Vitellogenin-1 (vit-1) is a yolk protein precursor of Caenorhabditis elegans. The portion used here was the target for an antibody Fv, made of a heavy and a light variable domain.

Target sequence: SVCKVQKNQIRTFDDVLYNTPLTTCYSLIAKDCSEEPTFAVLSKKTEKNSEEMIIKVIRGEQEIVAQLQNEEIRVKVDGKKILSEDYSAHQIERLGESDIVIELPEGEVRFDGYTIKTQLPSYSRKNQLCGLCGNNDDESTNEFYTSDNTETKDIEEFHRSYLLKNEECE

Starting Fv: VH: EVQLVQSGAEVKKPGSSVKVSCKASGGTFSSYAISWVRQAPGQGLEWMGVIIPIFGKANYAQKFQGRVTITADESTSTAYMELSSLRSEDTAVYYCARGPSYRTTFDYWGQGTLVTVSS VL: NFMLTQPHSVSESPGKTVTISCTRSSGSIASDYVQWYQQRPGSAPTTVIYEDDQRPSGVPDRFSGSIDSSSNSASLTISGLKTEDEADYYCQSYDSSNHYWVFGGGTKLTVL

This is the structural model for those sequences.
Amino acid sequence: SVCKVQKNQIRTFDDVLYNTPLTTCYSLIAKDCSEEPTFAVLSKKTEKNSEEMIIKVIRGEQEIVAQLQNEEIRVKVDGKKILSEDYSAHQIERLGESDIVIELPEGEVRFDGYTIKTQLPSYSRKNQLCGLCGNNDDESTNEFYTSDNTETKDIEEFHRSYLLKNEECE
Amino acid sequence: EVQLVQSGAEVKKPGSSVKVSCKASGGTFSSYAISWVRQAPGQGLEWMGVIIPIFGKANYAQKFQGRVTITADESTSTAYMELSSLRSEDTAVYYCARGPSYRTTFDYWGQGTLVTVSS
Amino acid sequence: NFMLTQPHSVSESPGKTVTISCTRSSGSIASDYVQWYQQRPGSAPTTVIYEDDQRPSGVPDRFSGSIDSSSNSASLTISGLKTEDEADYYCQSYDSSNHYWVFGGGTKLTVL
Repeated sequence: SVCKVQKNQIRTFDDVLYNTPLTTCYSLIAKDCSEEPTFAVLSKKTEKNSEEMIIKVIRGEQEIVAQLQNEEIRVKVDGKKILSEDYSAHQIERLGESDIVIELPEGEVRFDGYTIKTQLPSYSRKNQLCGLCGNNDDESTNEFYTSDNTETKDIEEFHRSYLLKNEECE
Repeated sequence: EVQLVQSGAEVKKPGSSVKVSCKASGGTFSSYAISWVRQAPGQGLEWMGVIIPIFGKANYAQKFQGRVTITADESTSTAYMELSSLRSEDTAVYYCARGPSYRTTFDYWGQGTLVTVSS
Repeated sequence: NFMLTQPHSVSESPGKTVTISCTRSSGSIASDYVQWYQQRPGSAPTTVIYEDDQRPSGVPDRFSGSIDSSSNSASLTISGLKTEDEADYYCQSYDSSNHYWVFGGGTKLTVL
């Protein structure tokens, strides 16, 4: 299953397409919401009116932040900038000047500054995923689950429940 | 402005547990790393562990593994540190501190919570 | 596992310059960024230097940080000393091999 975030739109793991007005505040894109979390993927816009994004991937004891700067992907692991020759030591693969893959325990995240593709095995994800990418339950109805696991047909309520608002953004 | 406000001082008996809270306001909580650091009287700073609240899994210094539990409640923007099987040498001021990731500087500190362990 | 060793105390007169060292016991001091914290009596620490040599907003430029690979140490230098600089100072670095923060033992700065 693949979730795609691009141009203020998300195509969920369950192939549901909707508009997502990402902001300069982080939003939760996808997370292992089991009792033993293994990963989380967050994203925000670099600027209010930009399609360019910053991603934050938490996996195990590492935090990886990536963004496009001067047409080149810049990667920080736990806040320290790393060079492309060191990517493999951090389970990151450079596919091009502005295109990387970050490994997850059972999947991957591909990012180029404008598009986030989160790929996970469909058979191992029942009822344990949360975020704007949905729960990967193989249902494409217009019902979404908020961060407190409440069903809603209100897409704005769904978006707000995964938005990490604070006074420093938006 | 960002503020980290901790719970008040506590006096505890050996063998008991203490749970200190750290409430964040005025800034980012869920995606930032919240660390706990303690300082015994007349001693230096000692890192205990860290949590990124949105991720929900804490990492602990080896010295405290098995005795410390660090948690976070995103709905109240509050982190907690619980230390069990208290001994007199656990008497210290306990601080929470925030940073944008696991290995970045701490950009804000709580005021500290004095925990006194005495019989 | 590495340790960061600082002198226990330093003293100097107002207007003069002091340097506080922070020596890493194993592995390179340059492997991870070094931070410096100031702690006045009865108060929580505050950051005066991060990422080896950067100052947070509001920290005077008379505070500076540096790295010396040959002695495997970091230094905090405070020029133009003022009585308000009297405090404890801690260096800090990250042990990436063991995934935890290491603090130096602290240095008491006295301004006489």

The site combined strands and loops. The target's strands presented a nonpolar patch of F39, A40, L42 and I58, along with the charged K31, K56 and E63. Its loops added E36, P37, E61, the stretch from D78 to K80 and another from L164 to E167.

Binder residues are labelled heavy or light, and numbering is sequential along each chain, with no antibody scheme applied. Every contact and outcome below was inferred from predicted structures, and nothing was measured. Each trial modified the parent, meaning the best design up to that point.

## Trial 1: CDR-H1, H3 and L1

Heavy T28Q, Y32R and Y102H, together with light D32Q, ranked far lower than the starting design. In that parent, heavy T28 hydrogen-bonded to target N166, and heavy Y102 lay against target E61, Q62, E63 and D78. The other two positions made only glancing contact. The variant could not be placed reliably, so disruption of those interactions was a plausible cause, but no single substitution could be blamed.

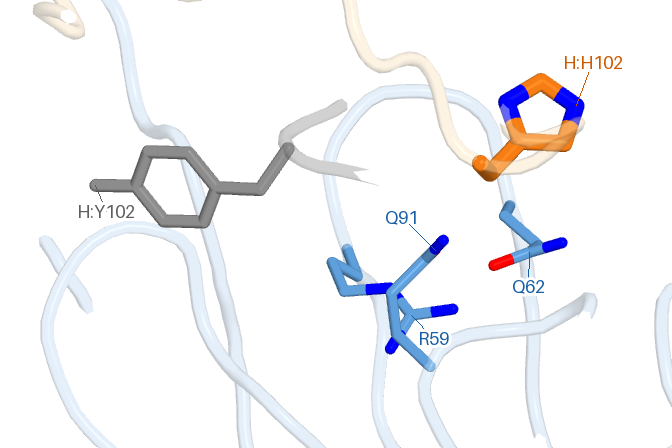
Heavy Y102H near target R59, Q62 and Q91, with the old binder laid onto the new pose, the old side chain in gray, the new in orange and target residues in blue. In every panel, a dashed line is a polar contact in that particular model; the text counts only contacts that most of the models share.

## Trial 2: CDR-H1, H3 and L3

The combination of heavy G27H, P100N and R103Q with light H99K was far inferior by the score. Only heavy R103 had made substantial contact, resting against target D78 and K80. Glutamine would remove a positive charge from beside that lysine, but also any attraction to the aspartate. With no dependable pose for the variant, the cause remained open.

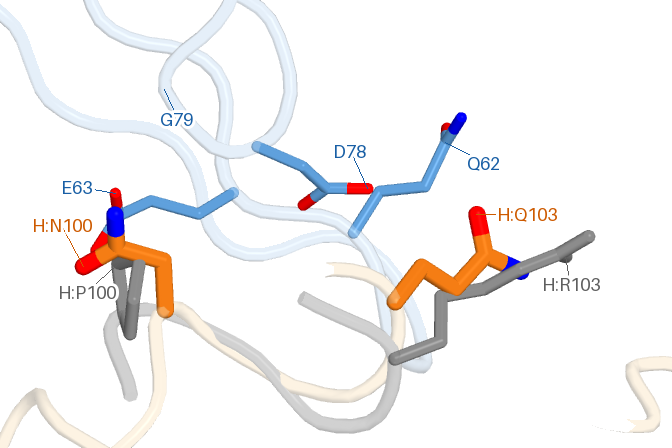
Heavy R103Q and P100N with target Q62, E63, D78 and G79, the old binder superimposed on the new pose.

## Trial 3: CDR-H1, H3 and L2

With heavy S31T, A33V and S101N and light D53Y, the design ranked far higher and became the parent. Heavy S31 had offered just a backbone hydrogen bond to target K56. Threonine also hydrogen-bonded to that lysine, and packed against it and target L42 and I58, suggesting that its extra methyl group suited the nonpolar patch. Heavy N101 stayed against target D78 but lacked serine's hydrogen bonds to the backbone of that loop. Heavy V33 and light Y53 made no steady target contact.

The pose also moved. Heavy K57 gained a salt bridge to target E36, and the backbone of heavy G27 replaced heavy T28 in bonding to target N166. Credit belonged to the four substitutions as a group.

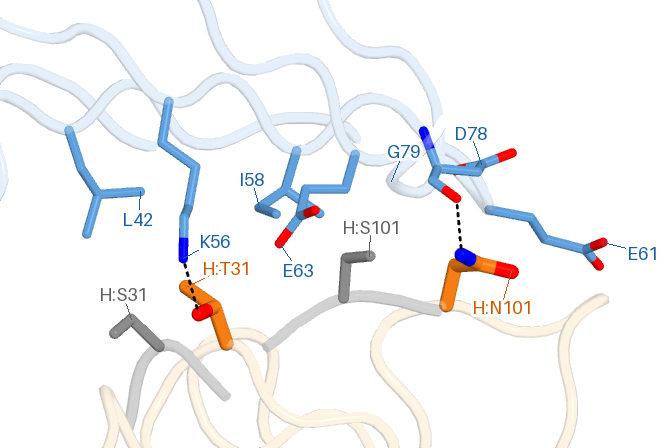
Heavy S31T and S101N among target L42, K56, I58, E61, E63, D78 and G79.

## Trial 4: Tyrosine at heavy 52

Heavy I52Y alone ranked far lower than the parent. The isoleucine had only grazed target G60, and the tyrosine variant had no trustworthy pose. A large, rigid ring may have been hard to accommodate in this part of CDR-H2.

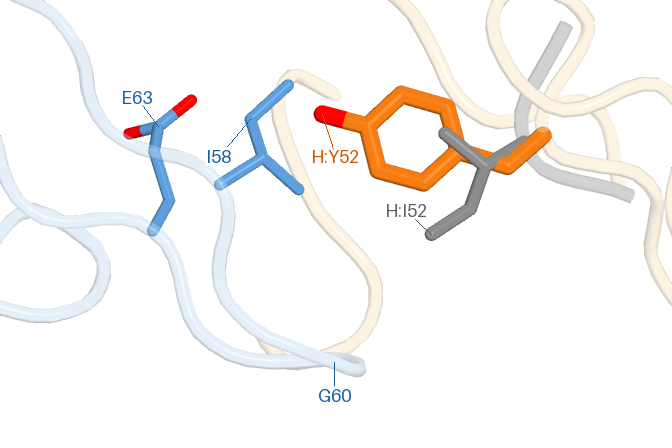
Heavy I52Y beside target I58, G60 and E63.

## Trial 5: CDR-H2 and L3

Heavy F55I and K57Q with light Y94F gave a design far inferior by the score. Isoleucine at heavy 55 still met target P37, F39 and I58, but the other substitutions each removed a polar interaction. Neutral heavy Q57 lost the salt bridge to target E36, and light F94 lacked the hydroxyl to bond with target E61. The pose shifted as well, and heavy T31 lost its hydrogen bond to target K56. Taking partners away from two glutamates probably contributed, although neither loss was tested alone.

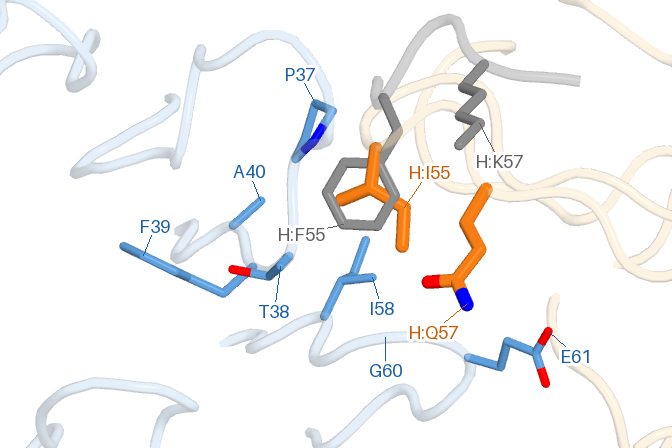
Heavy F55I and K57Q with target P37 to A40, I58, G60 and E61.

## Trial 6: Tyrosine at heavy 105

The single substitution heavy T105Y ranked far lower. The threonine had no persistent contact with the target, and the variant's placement was uncertain, so contacts did not explain the result. The bulky ring might have disturbed the shape of CDR-H3.

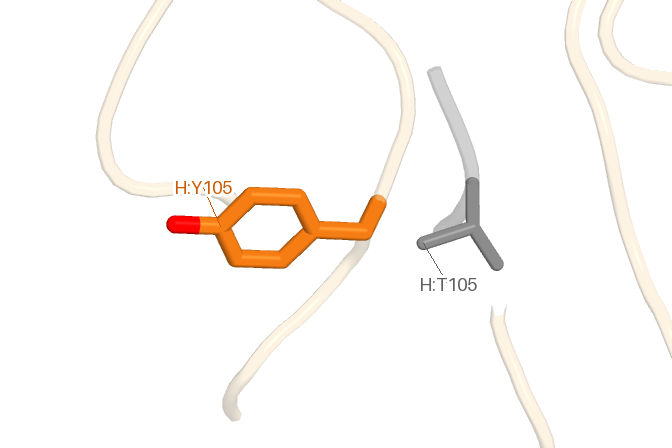
Heavy T105Y, with no target residue near enough to be drawn.

## Trial 7: Lysine at heavy 102

By the score, heavy Y102K was inferior to the parent. The tyrosine had no steady target contact in this parent, whereas lysine brought a positive charge close to target K80. A salt bridge between light E51 and target K80 also disappeared. Repulsion was a reasonable explanation, and added packing by CDR-H2 apparently did not compensate.

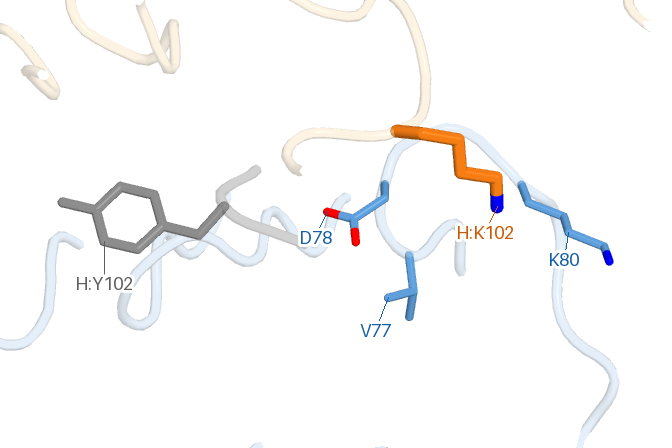
Heavy Y102K near target V77, D78 and K80, with the old binder overlaid on the new pose.

## Trial 8: Heavy 31, 99 and 105

Together, heavy T31I, G99S and T105A ranked higher, and all were carried forward. Isoleucine kept threonine's packing against target L42, K56 and I58 while giving up the hydrogen bond to the lysine. This suggested that nonpolar contact mattered more here, since even lysine offers a hydrocarbon stem to pack against. The bond to target N166 passed from heavy G27 back to heavy T28. Heavy 99 and 105 had no steady target contact before or after, but could have contributed through loop shape.

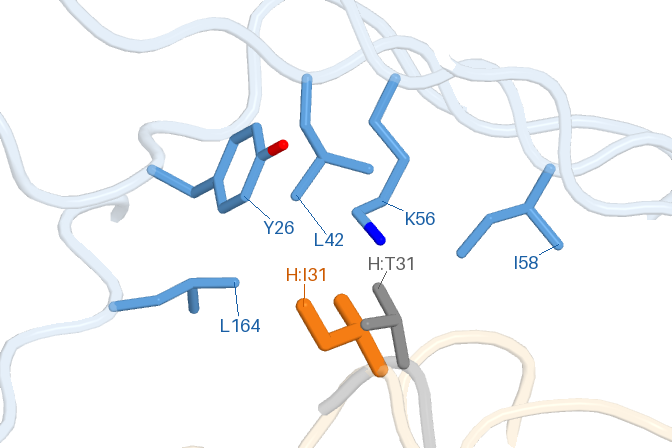
Heavy T31I with target Y26, L42, K56, I58 and L164.

## Trial 9: Heavy 26 and 28

Heavy G26L and T28I ranked about level with the parent, which was retained. Leucine added packing against target E167. Isoleucine rested on target N166 but lost threonine's hydrogen bond to it and its contact with target L164. Elsewhere, a salt bridge formed between heavy E74 and target K31 as the one between heavy K57 and target E36 broke. Gains and losses seemed to cancel.

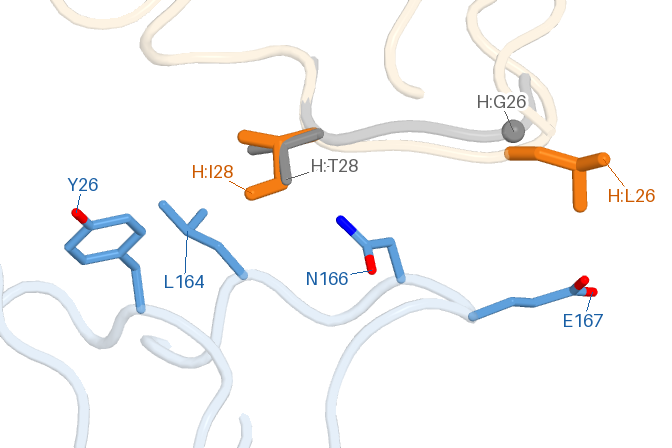
Heavy T28I and G26L near target Y26, L164, N166 and E167.

## Trial 10: Heavy 31, 52 and 100

A variant carrying heavy I31T, I52R and P100R ranked lower. Its new contacts looked attractive: heavy T31 regained the hydrogen bond to target K56, heavy R52 packed against target I58, and heavy R100 formed a salt bridge with target E63. However, target D78 lost both its backbone hydrogen bond with heavy N101 and its packing with heavy R103. Removing the rigid proline may have unsettled CDR-H3, though the return to threonine could also have carried a cost.

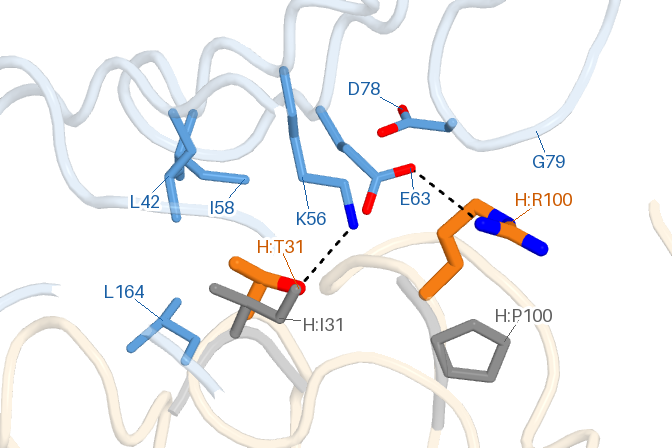
Heavy I31T and P100R with target L42, K56, I58, E63, D78, G79 and L164.

## Trial 11: Heavy 55 and 103

Pairing heavy F55L with heavy R103D proved inferior by the score. Leucine kept most of the phenylalanine's contacts but no longer reached target A40. Heavy R103 had formed a salt bridge with target D78 in this parent, whereas aspartate made only a hydrogen bond between the two backbones. Heavy T28 also lost its contacts with target L164 and N166. Either the smaller side chain or the reversed charge could have been responsible, and new salt bridges elsewhere did not rescue the design.

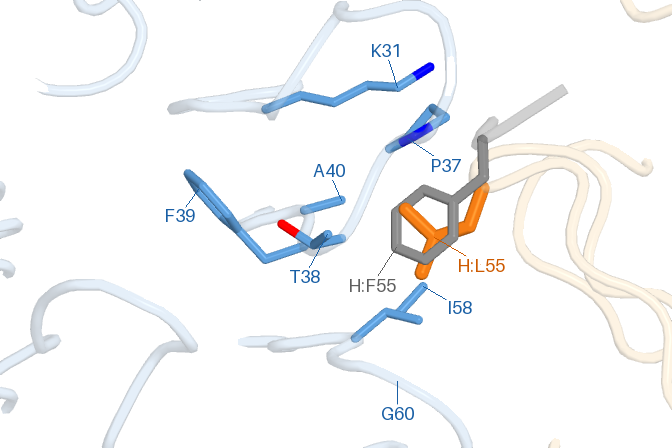
Heavy F55L beside target K31, P37 to A40, I58 and G60.

## Trial 12: Heavy 52 and 54

Heavy I52R with heavy I54L was superior by the score and became the parent. Arginine packed against target I58, which isoleucine had only brushed, perhaps because a long, flexible side chain could reach it without a ring's bulk. Leucine preserved the backbone hydrogen bond to target K31 and the contact with target L42, and added packing against that lysine. Heavy I31 lost its contact with target L42. The same arginine had appeared in the lower-ranked trial 10, so it did not guarantee a gain.

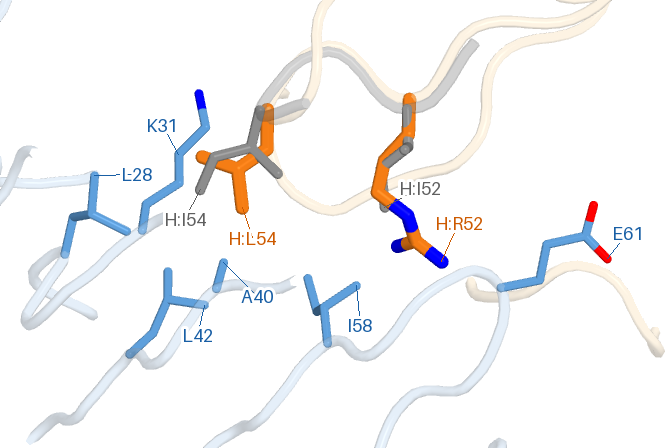
Heavy I54L and I52R among target L28, K31, A40, L42, I58 and E61.

## Trial 13: Heavy 27 and 52

With heavy G27H and R52V, the design ranked lower. Histidine, like glycine before it, only skimmed the target loop around N166. Valine lost arginine's packing against target I58, and heavy L54 came away from target L42. This fitted a need for reach at heavy 52, although a cost from the histidine could not be excluded.

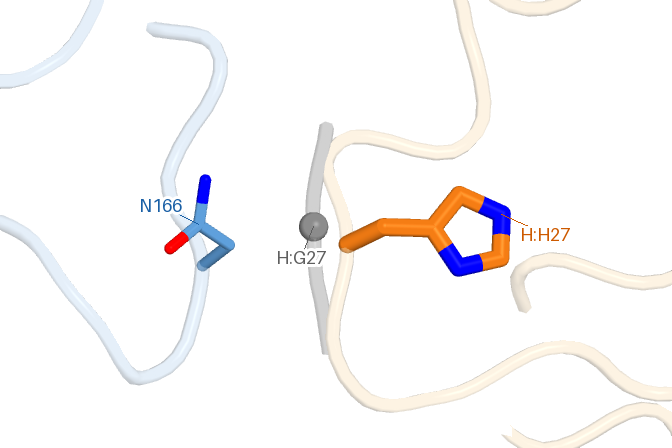
Heavy G27H next to target N166.

## Trial 14: CDR-H2 and the light 99–100 pair

Heavy L54I with light H99R and Y100G left the ranking essentially unchanged, and the parent was kept. Isoleucine retained the backbone bond to target K31 but lost the packing against it. Light R99 replaced histidine's hydrogen bond and packing at target E61 with a salt bridge, while light 100 had no steady target contact in either form. Heavy R52 gained a salt bridge to target E63. Either leucine mattered little at heavy 54, or the new charge pairs offset its loss.

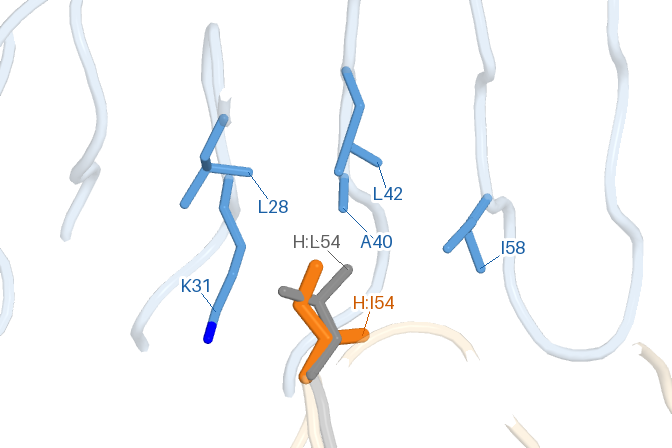
Heavy L54I with target L28, K31, A40, L42 and I58.

## The final design and its site

The best design overall came from trial 12. It carried heavy S31I, A33V, I52R, I54L, G99S, S101N and T105A, plus light D53Y. It ranked far higher than the start, and its interface was predicted with moderate confidence.

Final Fv: VH: EVQLVQSGAEVKKPGSSVKVSCKASGGTFSIYVISWVRQAPGQGLEWMGVIRPLFGKANYAQKFQGRVTITADESTSTAYMELSSLRSEDTAVYYCARSPNYRTAFDYWGQGTLVTVSS VL: NFMLTQPHSVSESPGKTVTISCTRSSGSIASDYVQWYQQRPGSAPTTVIYEDYQRPSGVPDRFSGSIDSSSNSASLTISGLKTEDEADYYCQSYDSSNHYWVFGGGTKLTVL

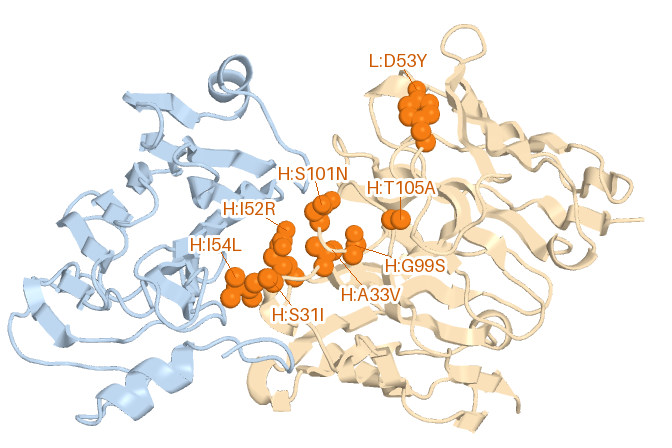
The whole final complex, with the target in pale blue, the binder in pale orange and side chains that differ from the start as orange spheres.

The predictions favored a binder that covered the target's strands with hydrocarbon. That meant a branched side chain at heavy 31 against target K56, a long, flexible one at heavy 52 against target I58, leucine or isoleucine at heavy 54 against target L42, and phenylalanine at heavy 55 across target P37, F39, A40 and I58.

Around this core, they favored matched polar partners: heavy T28 for target N166, heavy K57 for target E36, heavy N101 and R103 for target D78, light Y33 for target K80, and light Y94 and H99 for target E61. Most of these preferences were inferred from contacts and grouped substitutions.

The clearest things to avoid, each tested alone, were tyrosine at heavy 52 or 105 and lysine at heavy 102, near target K80. More tentatively, the predictions disfavored adding new salt bridges at the expense of CDR-H3's contacts with target D78.